# Designing a nanobody against a Eubacteriales NUDIX protein

The target was a NUDIX domain-containing protein from Eubacteriales.

Target sequence: MLRDIGVGVAVLVKNQEEEVLLLKRKNKLGNGCWSTPGGHLEKNESIVHCAMRECQEEIGIKINEFTFLGVTNDIHQDENTHYISIWMMATIDKESVIIPEEREVAAYGWYNIDEFSEQLFLPFKELLHNKYLTTGITYSINTD

Starting nanobody, numbered sequentially along the chain: EVQLVESGGGLVQAGGSLRLSCVASGITKSLFLMAWYRQPPGNERDWVATILGRLTGYADSVKGRFTVSRDNAKNTLYLQMNSLEPEDTATYYCWDFEHRIWGQGTLVTVSS

Predicted starting complex, target first:
Amino acid sequence: MLRDIGVGVAVLVKNQEEEVLLLKRKNKLGNGCWSTPGGHLEKNESIVHCAMRECQEEIGIKINEFTFLGVTNDIHQDENTHYISIWMMATIDKESVIIPEEREVAAYGWYNIDEFSEQLFLPFKELLHNKYLTTGITYSINTD
Amino acid sequence: EVQLVESGGGLVQAGGSLRLSCVASGITKSLFLMAWYRQPPGNERDWVATILGRLTGYADSVKGRFTVSRDNAKNTLYLQMNSLEPEDTATYYCWDFEHRIWGQGTLVTVSS
Repeated sequence: MLRDIGVGVAVLVKNQEEEVLLLKRKNKLGNGCWSTPGGHLEKNESIVHCAMRECQEEIGIKINEFTFLGVTNDIHQDENTHYISIWMMATIDKESVIIPEEREVAAYGWYNIDEFSEQLFLPFKELLHNKYLTTGITYSINTD
Repeated sequence: EVQLVESGGGLVQAGGSLRLSCVASGITKSLFLMAWYRQPPGNERDWVATILGRLTGYADSVKGRFTVSRDNAKNTLYLQMNSLEPEDTATYYCWDFEHRIWGQGTLVTVSS
């Protein structure tokens, strides 16, 4: 009985030195892969609020401004799982990150993506195939 | 302020090659998440390739023929186009996702 098309929000978090904040996943889909902060969009939750909440929960930072990047259609064939991921981007100070000790991450850090060699989580790989982005995207949002 | 200027377009015979350049100017490091798009005559702008560091993605129609790359020292994004076909005729644009800016475009015409 599983209808398994989820909606998530992912936030590409960078700093002033163009490093990307990556979290190593554990005990969940994509275990051992590196991804951005993010999570499920909850019932009755706006997309921006989801981005804010997930960043607060996962990296201890309240972010109020996001740039919309687009959406990815993430089909995890090996896990019979399907998500639509809504991608946002934010820039923050490198020193601001505080990851709660109880979080479901094995490791984290700021990485220059040119030098990153570990396995990336599927939705992040799908961002690079951004065929669902157009010049007609009408807003970078910061309206909450 | 970031500005993008494409160059390298021109007229080429089918089967030929061109290399496009997109030079970014400004006081910041501007080549974080970038893409190439193209607009064929009378059509909408289509995605061609995306680059984030060494990570790349390509539209199916150009995979294996086009290569996106960058030179951070020169703040320049490249698109190497090989085995060109008449269907590749378009104005090519670079796009900066962070700053949400387009370049002016460079015209590529592939004749049969």

All structures and binding effects described here were predicted by computation, and none was measured.

## The binder's CDR loops

The first mutant was F32R/G57S/E98T. Binder F32, in CDR1, lay against target L12, K14, E18, V20 and M89, while G57 in CDR2 grazed target L128 and H129. E98 in CDR3 touched target M89 and formed a salt bridge with K14, though it also sat near the like-charged E18. Predicted binding was far weaker, and the starting sequence remained the working design. No reliable pose emerged. Putting a charge on a largely nonpolar patch and removing a salt bridge could both have contributed.

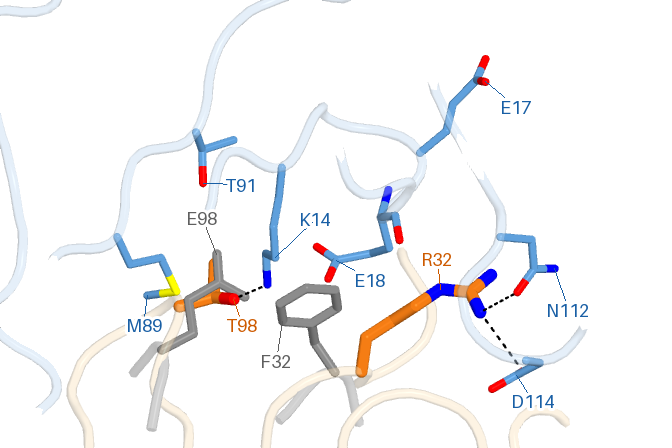
F32R and E98T near target K14, E18 and M89, with old side chains in gray, new ones in orange and target residues in blue. The close-ups each come from a single predicted structure, whose polar contacts are dashed; the text follows the consensus of the predictions, so the two can differ.

In G53V/L55R/G57S, all three edits fell in CDR2. Binder G53 only brushed target I113 and D114, L55 rested on target I113 and L128, and G57 was at the edge of L128 and H129. Predicted binding was stronger, and this mutant became the working design. V53 now packed against target I113 and D114, and R55 hydrogen-bonded to the backbone of I113 and F116, while S57 made little contact. Binder R54 traded its bond to the F116 backbone for a salt bridge with target D114. Added packing and hydrogen bonding probably helped, although no edit was tested alone.

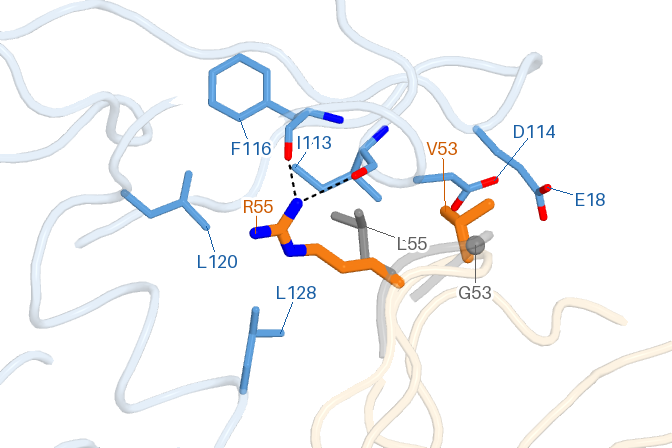
L55R and G53V beside target I113, D114 and F116, with the old binder laid onto the new pose.

T50I/R55D changed two hydrogen-bonding residues of the binder: T50 touched target L128 and bonded to its backbone, and R55 bonded to the backbone of target I113 and F116. The pair was predicted to be strongly deleterious. I50 contacted target L133 instead, and D55 kept only a backbone bond to D114. Neither new side chain can donate a hydrogen bond, which may explain the loss, and aspartate also brought a negative charge near target D114.

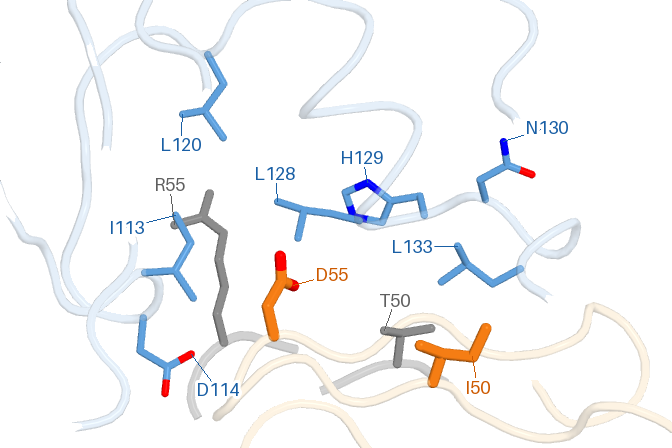
R55D and T50I with target I113, D114, L128 and L133.

S30F/L52F/F97I placed one edit in each CDR. Binder S30 barely reached target K14, L52 sat against target I113, F124 and L128, and F97 lay on target L133 and T135. Predicted binding was much weaker. The nanobody shifted, with F30 meeting target E18, I97 meeting G136, and F52 contacting L12, L127, L128 and L133. Binder R55 lost its bond to the I113 backbone. The ring at 52 may have been too large for the leucine's place, though the other edits could also have moved the pose.

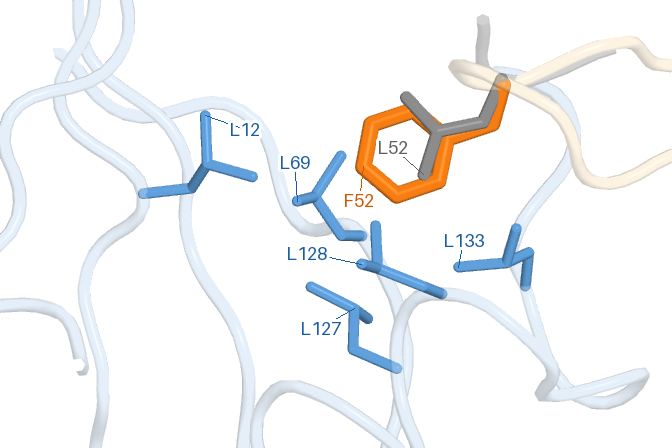
L52F among target L12, L127, L128 and L133, with the old binder laid onto the new pose.

## The target strands and D114

F32Q/T50I/E98K altered the binder ring covering target L12, V20 and M89, the threonine bonded to target L128, and the glutamate paired with target K14. The combination was predicted to be highly deleterious. It gave no dependable pose, so the causes could only be inferred: glutamine offers less nonpolar surface, isoleucine lacks the hydroxyl, and lysine would be expected to repel target K14.

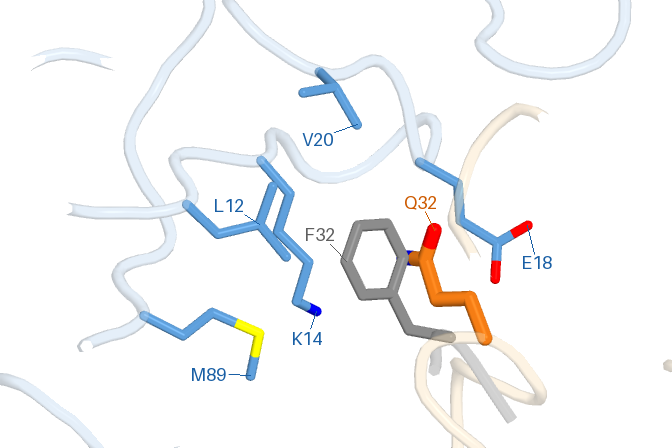
F32Q near target L12, V20 and M89, with the mutant laid onto the earlier design's pose.

Next came R54S/H99R. Binder R54 engaged target D114 through packing, a backbone hydrogen bond and a salt bridge, whereas H99 had no consistent partner. These edits were predicted to be roughly neutral, and the working design was retained. S54 kept the packing and backbone bond and replaced the salt bridge with a hydrogen bond to D114, while R99 also found no steady contact. A positive charge at 54 therefore seemed dispensable.

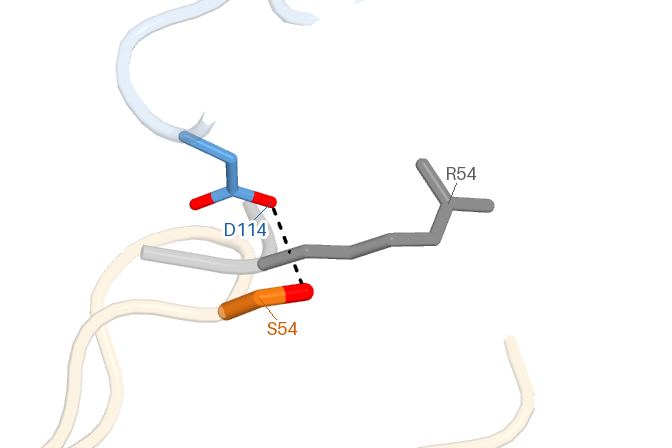
R54S beside target D114.

F32L/E98S/R100S shortened three binder side chains. F32 covered the patch around target V20, E98 paired with target K14, and R100 touched target F68 and bonded to the L69 backbone. Predicted binding fell sharply. The mutant could not be placed on the target with confidence. All three residues had faced target strands, so trimming them together plausibly removed too much support from that side.

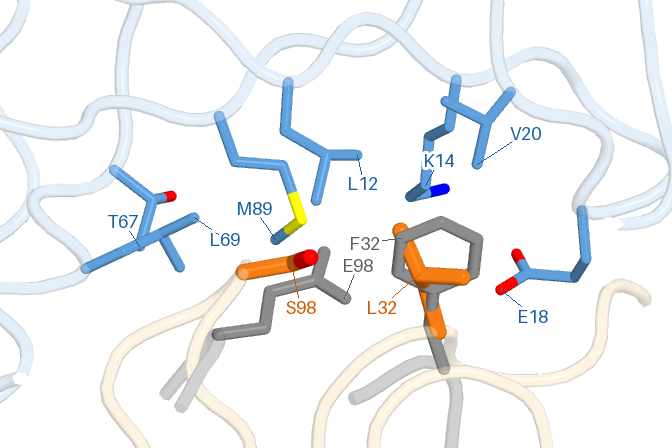
F32L and E98S near target L12, K14, V20 and M89.

L33D/S57A involved two light contacts, binder L33 with target L12 and L69, and binder S57 with target L128. Predicted binding was far weaker. No credible pose was found, and such faint contacts did not by themselves explain it. One possibility was the cost of burying an aspartate, stripped of water, beside target leucines.

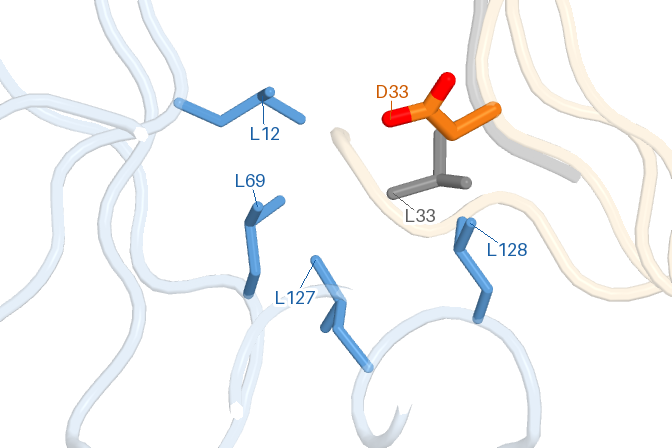
L33D near target L12 and L69, with the mutant laid onto the earlier design's pose.

## CDR2 and the flanking loops

T50W/R54Y put aromatic rings into CDR2, where binder T50 had bonded to the target L128 backbone and R54 had paired with target D114. The mutant was predicted to be deleterious. W50 touched target L128 and L133 and bonded to the N130 backbone, and Y54 stayed on D114 without a salt bridge. Binder L52 lost contact with target I113 and F124. Since serine at 54 had done without the salt bridge, the likelier cause was bulky tryptophan disturbing the neighboring packing.

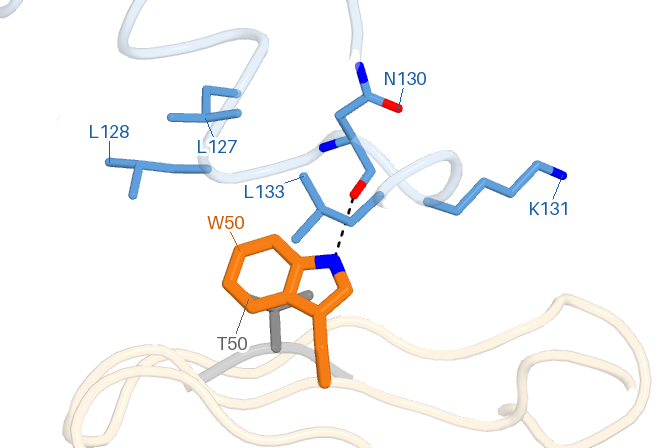
T50W with target L128, N130 and L133.

F97Y/E98L/R100Y was confined to CDR3. Binder F97 rested on target L133 and T135, E98 on target K14 and M89, and R100 on target F68 and the L69 backbone. Predicted binding was weaker. Y97 only skimmed target T67 and L69, while Y100 packed on T67 and G136 and bonded to the F68 backbone. L98 still touched target M89 but had no salt bridge, and binder F32 lost M89. The new contacts at 100 apparently did not repay these losses.

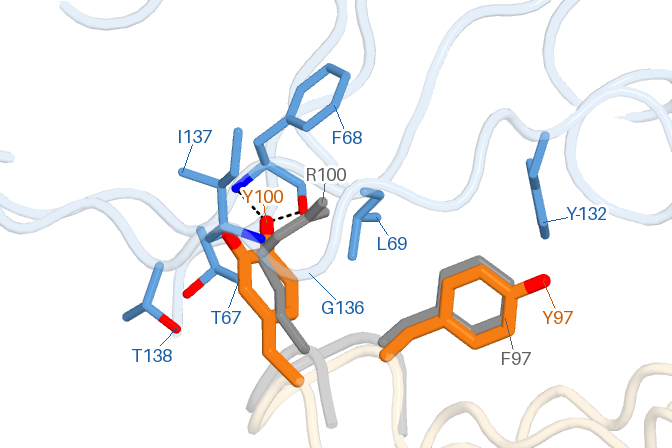
R100Y and F97Y near target T67, F68, L69 and G136.

In F32N/R54H, the binder residues replaced were the phenylalanine on target L12, V20 and M89 and the arginine on target D114. The prediction was strongly deleterious. No trustworthy pose resulted. Position 54 had already accepted serine, so suspicion fell mainly on asparagine, a small polar substitute for a broad hydrophobic ring.

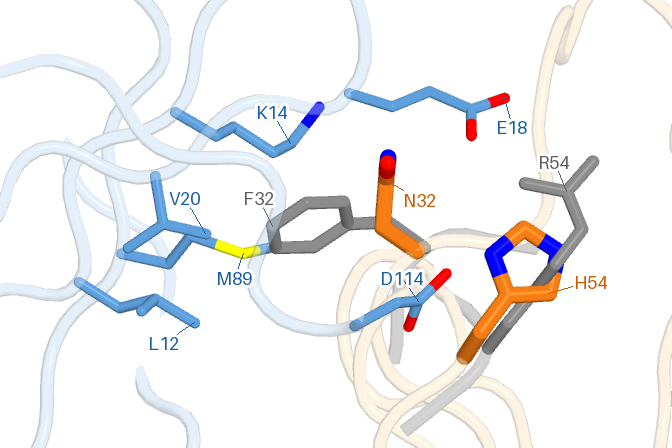
F32N and R54H with target L12, V20, M89 and D114.

F32L/L52I/R54K made three conservative edits. Binder F32 lay on the target strands, L52 on target I113, F124 and L128, and R54 on target D114. Binding was predicted to be much weaker. Although each residue kept its broad chemical class, the pose was unresolved. This was another loss involving F32L, suggesting that hydrophobicity without the ring's size and shape was insufficient, but the other edits were not excluded.

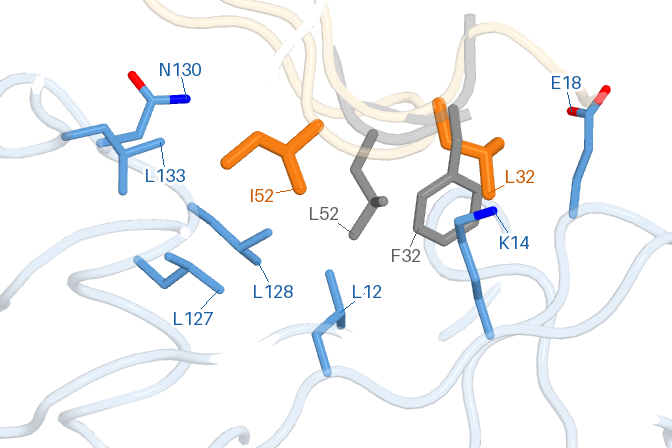
F32L and L52I near target L12, K14, L128 and L133.

V53G/S57G/E98S restored two starting glycines and shortened a CDR3 residue. Binder V53 had packed on target I113 and D114, S57 had grazed target L128, and E98 had engaged target K14 and M89. Together the edits were predicted to be highly deleterious. G53 and S98 kept only faint contacts, G57 had no steady one, and binder L52 lost target F124. A new salt bridge joined binder R100 to target E65, but that between binder R70 and target E18 disappeared. Thinner contact in both loops was the likely cause.

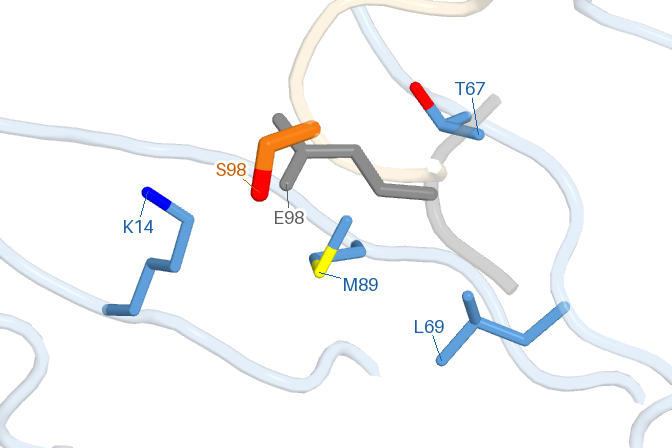
E98S near target K14 and M89.

## Around target I113, L128 and M89

L52I/S57T introduced two beta-branched side chains. Binder L52 contacted target I113, F124 and L128, and S57 only just reached L128. Predicted binding was stronger, and the mutant became the working design. I52 kept all three partners, while T57 packed against target L128 and H129 and hydrogen-bonded to the L128 backbone. Threonine's extra methyl group may have seated its hydroxyl better, though isoleucine could also have contributed. The result made L52I an unlikely cause of the loss in F32L/L52I/R54K.

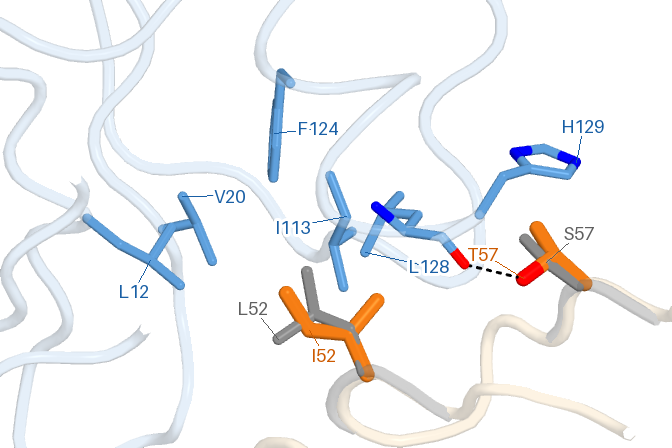
L52I and S57T with target I113, F124, L128 and H129.

F32Y/R55L added a hydroxyl to the binder ring lying on target L12, V20 and M89, and removed the arginine bonded to the backbone of target I113 and F116. Predicted binding was far weaker. The pose could not be established. Leucine at 55 had been compatible with a pose in the starting design, which hinted that the tyrosine fitted poorly, although losing the arginine's bonds probably mattered too.

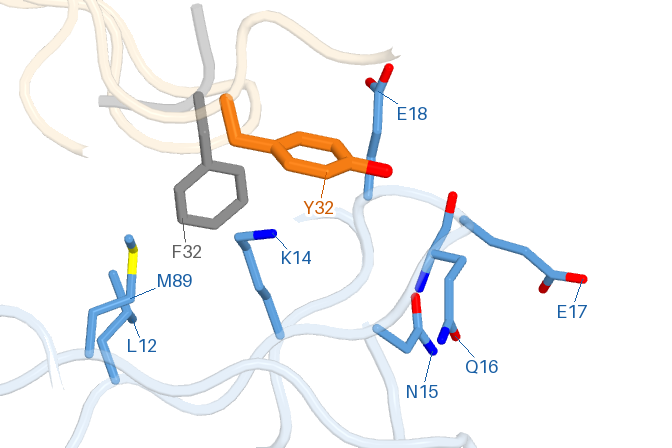
F32Y near target L12, K14, E18 and M89.

T50R/E98D lengthened one binder side chain and shortened another. T50 was bonded to the target L128 backbone, and E98, in this working design, simply packed on target M89. The pair was predicted to be strongly deleterious. The pose moved: D98 formed a salt bridge with target K14 and a hydrogen bond with T91, but R50 made only glancing contacts. Binder R55 and T57 lost their bonds to target F116 and L128, respectively. Arginine at 50 may have displaced CDR2, outweighing the new polar contacts.

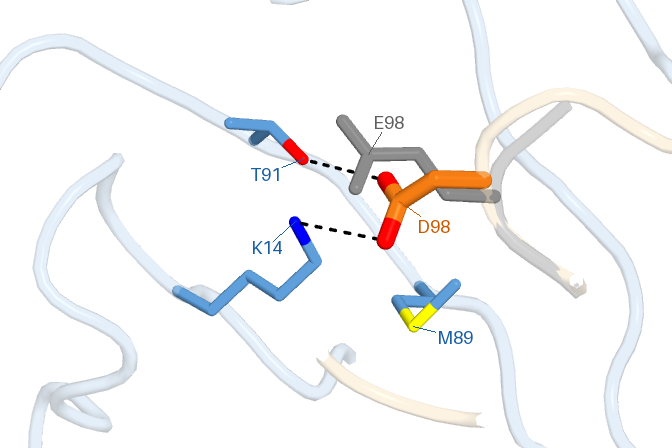
E98D with target K14, M89 and T91, with the old binder laid onto the new pose.

T50S/I52T made two binder residues smaller and more polar, T50 on target L128 and I52 on target I113, F124 and L128. Predicted binding weakened greatly. No convincing pose was obtained. Serine retained a hydroxyl, so the more plausible problem was reduced nonpolar packing, together with a new polar group at 52 facing hydrophobic side chains.

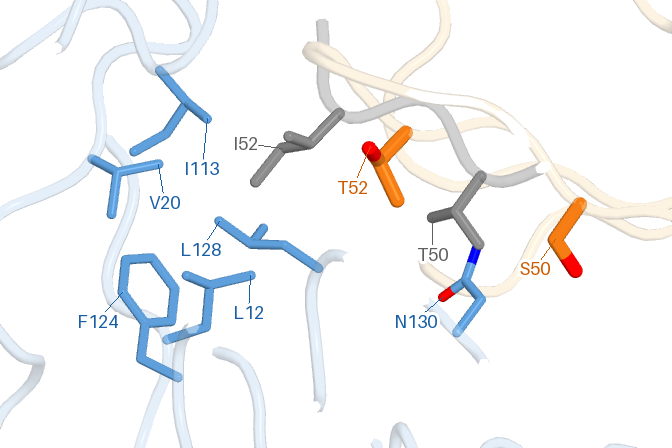
I52T and T50S near target I113, F124 and L128.

R55K/F97A/R100K replaced binder R55, bonded to the backbone of target I113 and F116, along with F97 on target N130 and R100 on target F68. This mutant was predicted to be highly deleterious. In a shifted pose, K55 lay on target L128 without the backbone bonds, A97 and K100 hardly touched the target, and binder I52 lost target I113. Lysine preserved the charge but apparently not arginine's hydrogen-bonding geometry, and removing the ring at 97 may have added to the loss.

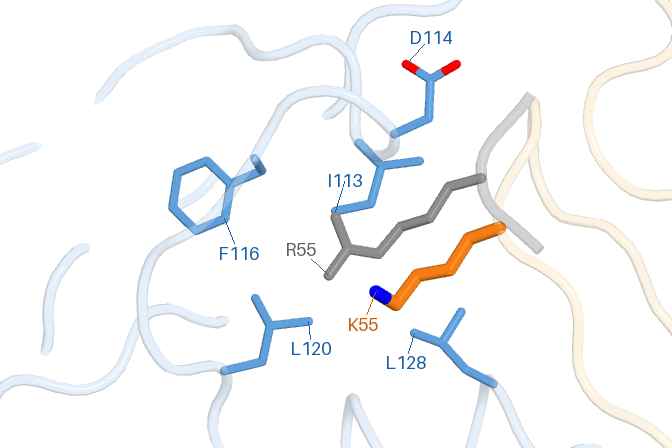
R55K near target I113, F116 and L128.

## What the predictions favor

The best design carried L52I/G53V/L55R/G57T relative to the start. Its predicted binding was far stronger, and its interface was modelled with moderate confidence.

Final nanobody: EVQLVESGGGLVQAGGSLRLSCVASGITKSLFLMAWYRQPPGNERDWVATIIVRRTTYADSVKGRFTVSRDNAKNTLYLQMNSLEPEDTATYYCWDFEHRIWGQGTLVTVSS

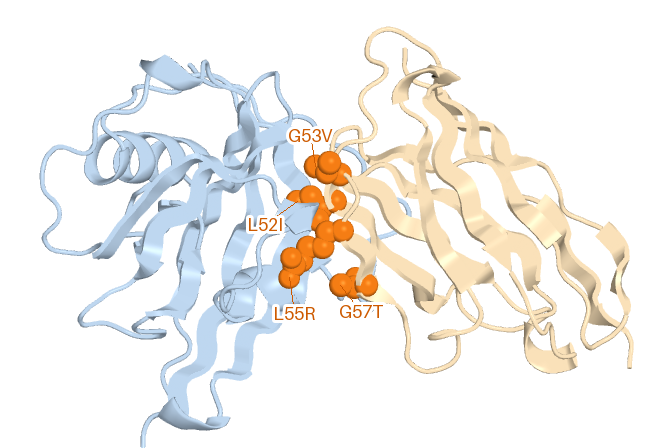
The final complex, with the target in pale blue, the binder in pale orange and side chains that differ from the start as orange spheres.

Because edits always came in groups, the preferences at single positions remained inferences. On the target strands, the predictions favored phenylalanine at binder 32, covering target L12, V20 and M89. Every mutant that replaced it lost a reliable pose. They also favored keeping nonpolar L33 by target L69, and F97, E98 and R100 in CDR3.

Both predicted gains came from CDR2. Target I113, F124 and L128 suited a medium-sized aliphatic residue at binder 52, with valine at 53 against I113 and D114. The target backbone favored hydrogen-bond donors: threonines at binder 50 and 57 for L128, and arginine at 55 for I113 and F116. Binder 54 accepted either arginine or serine.

The predictions argued against bulky residues at binder 50, aromatic or polar ones at 52, and aspartate at 33 or 55. Overall, they favored close nonpolar packing and hydrogen bonds to the target backbone, while an extra salt bridge did not make up for disturbing either.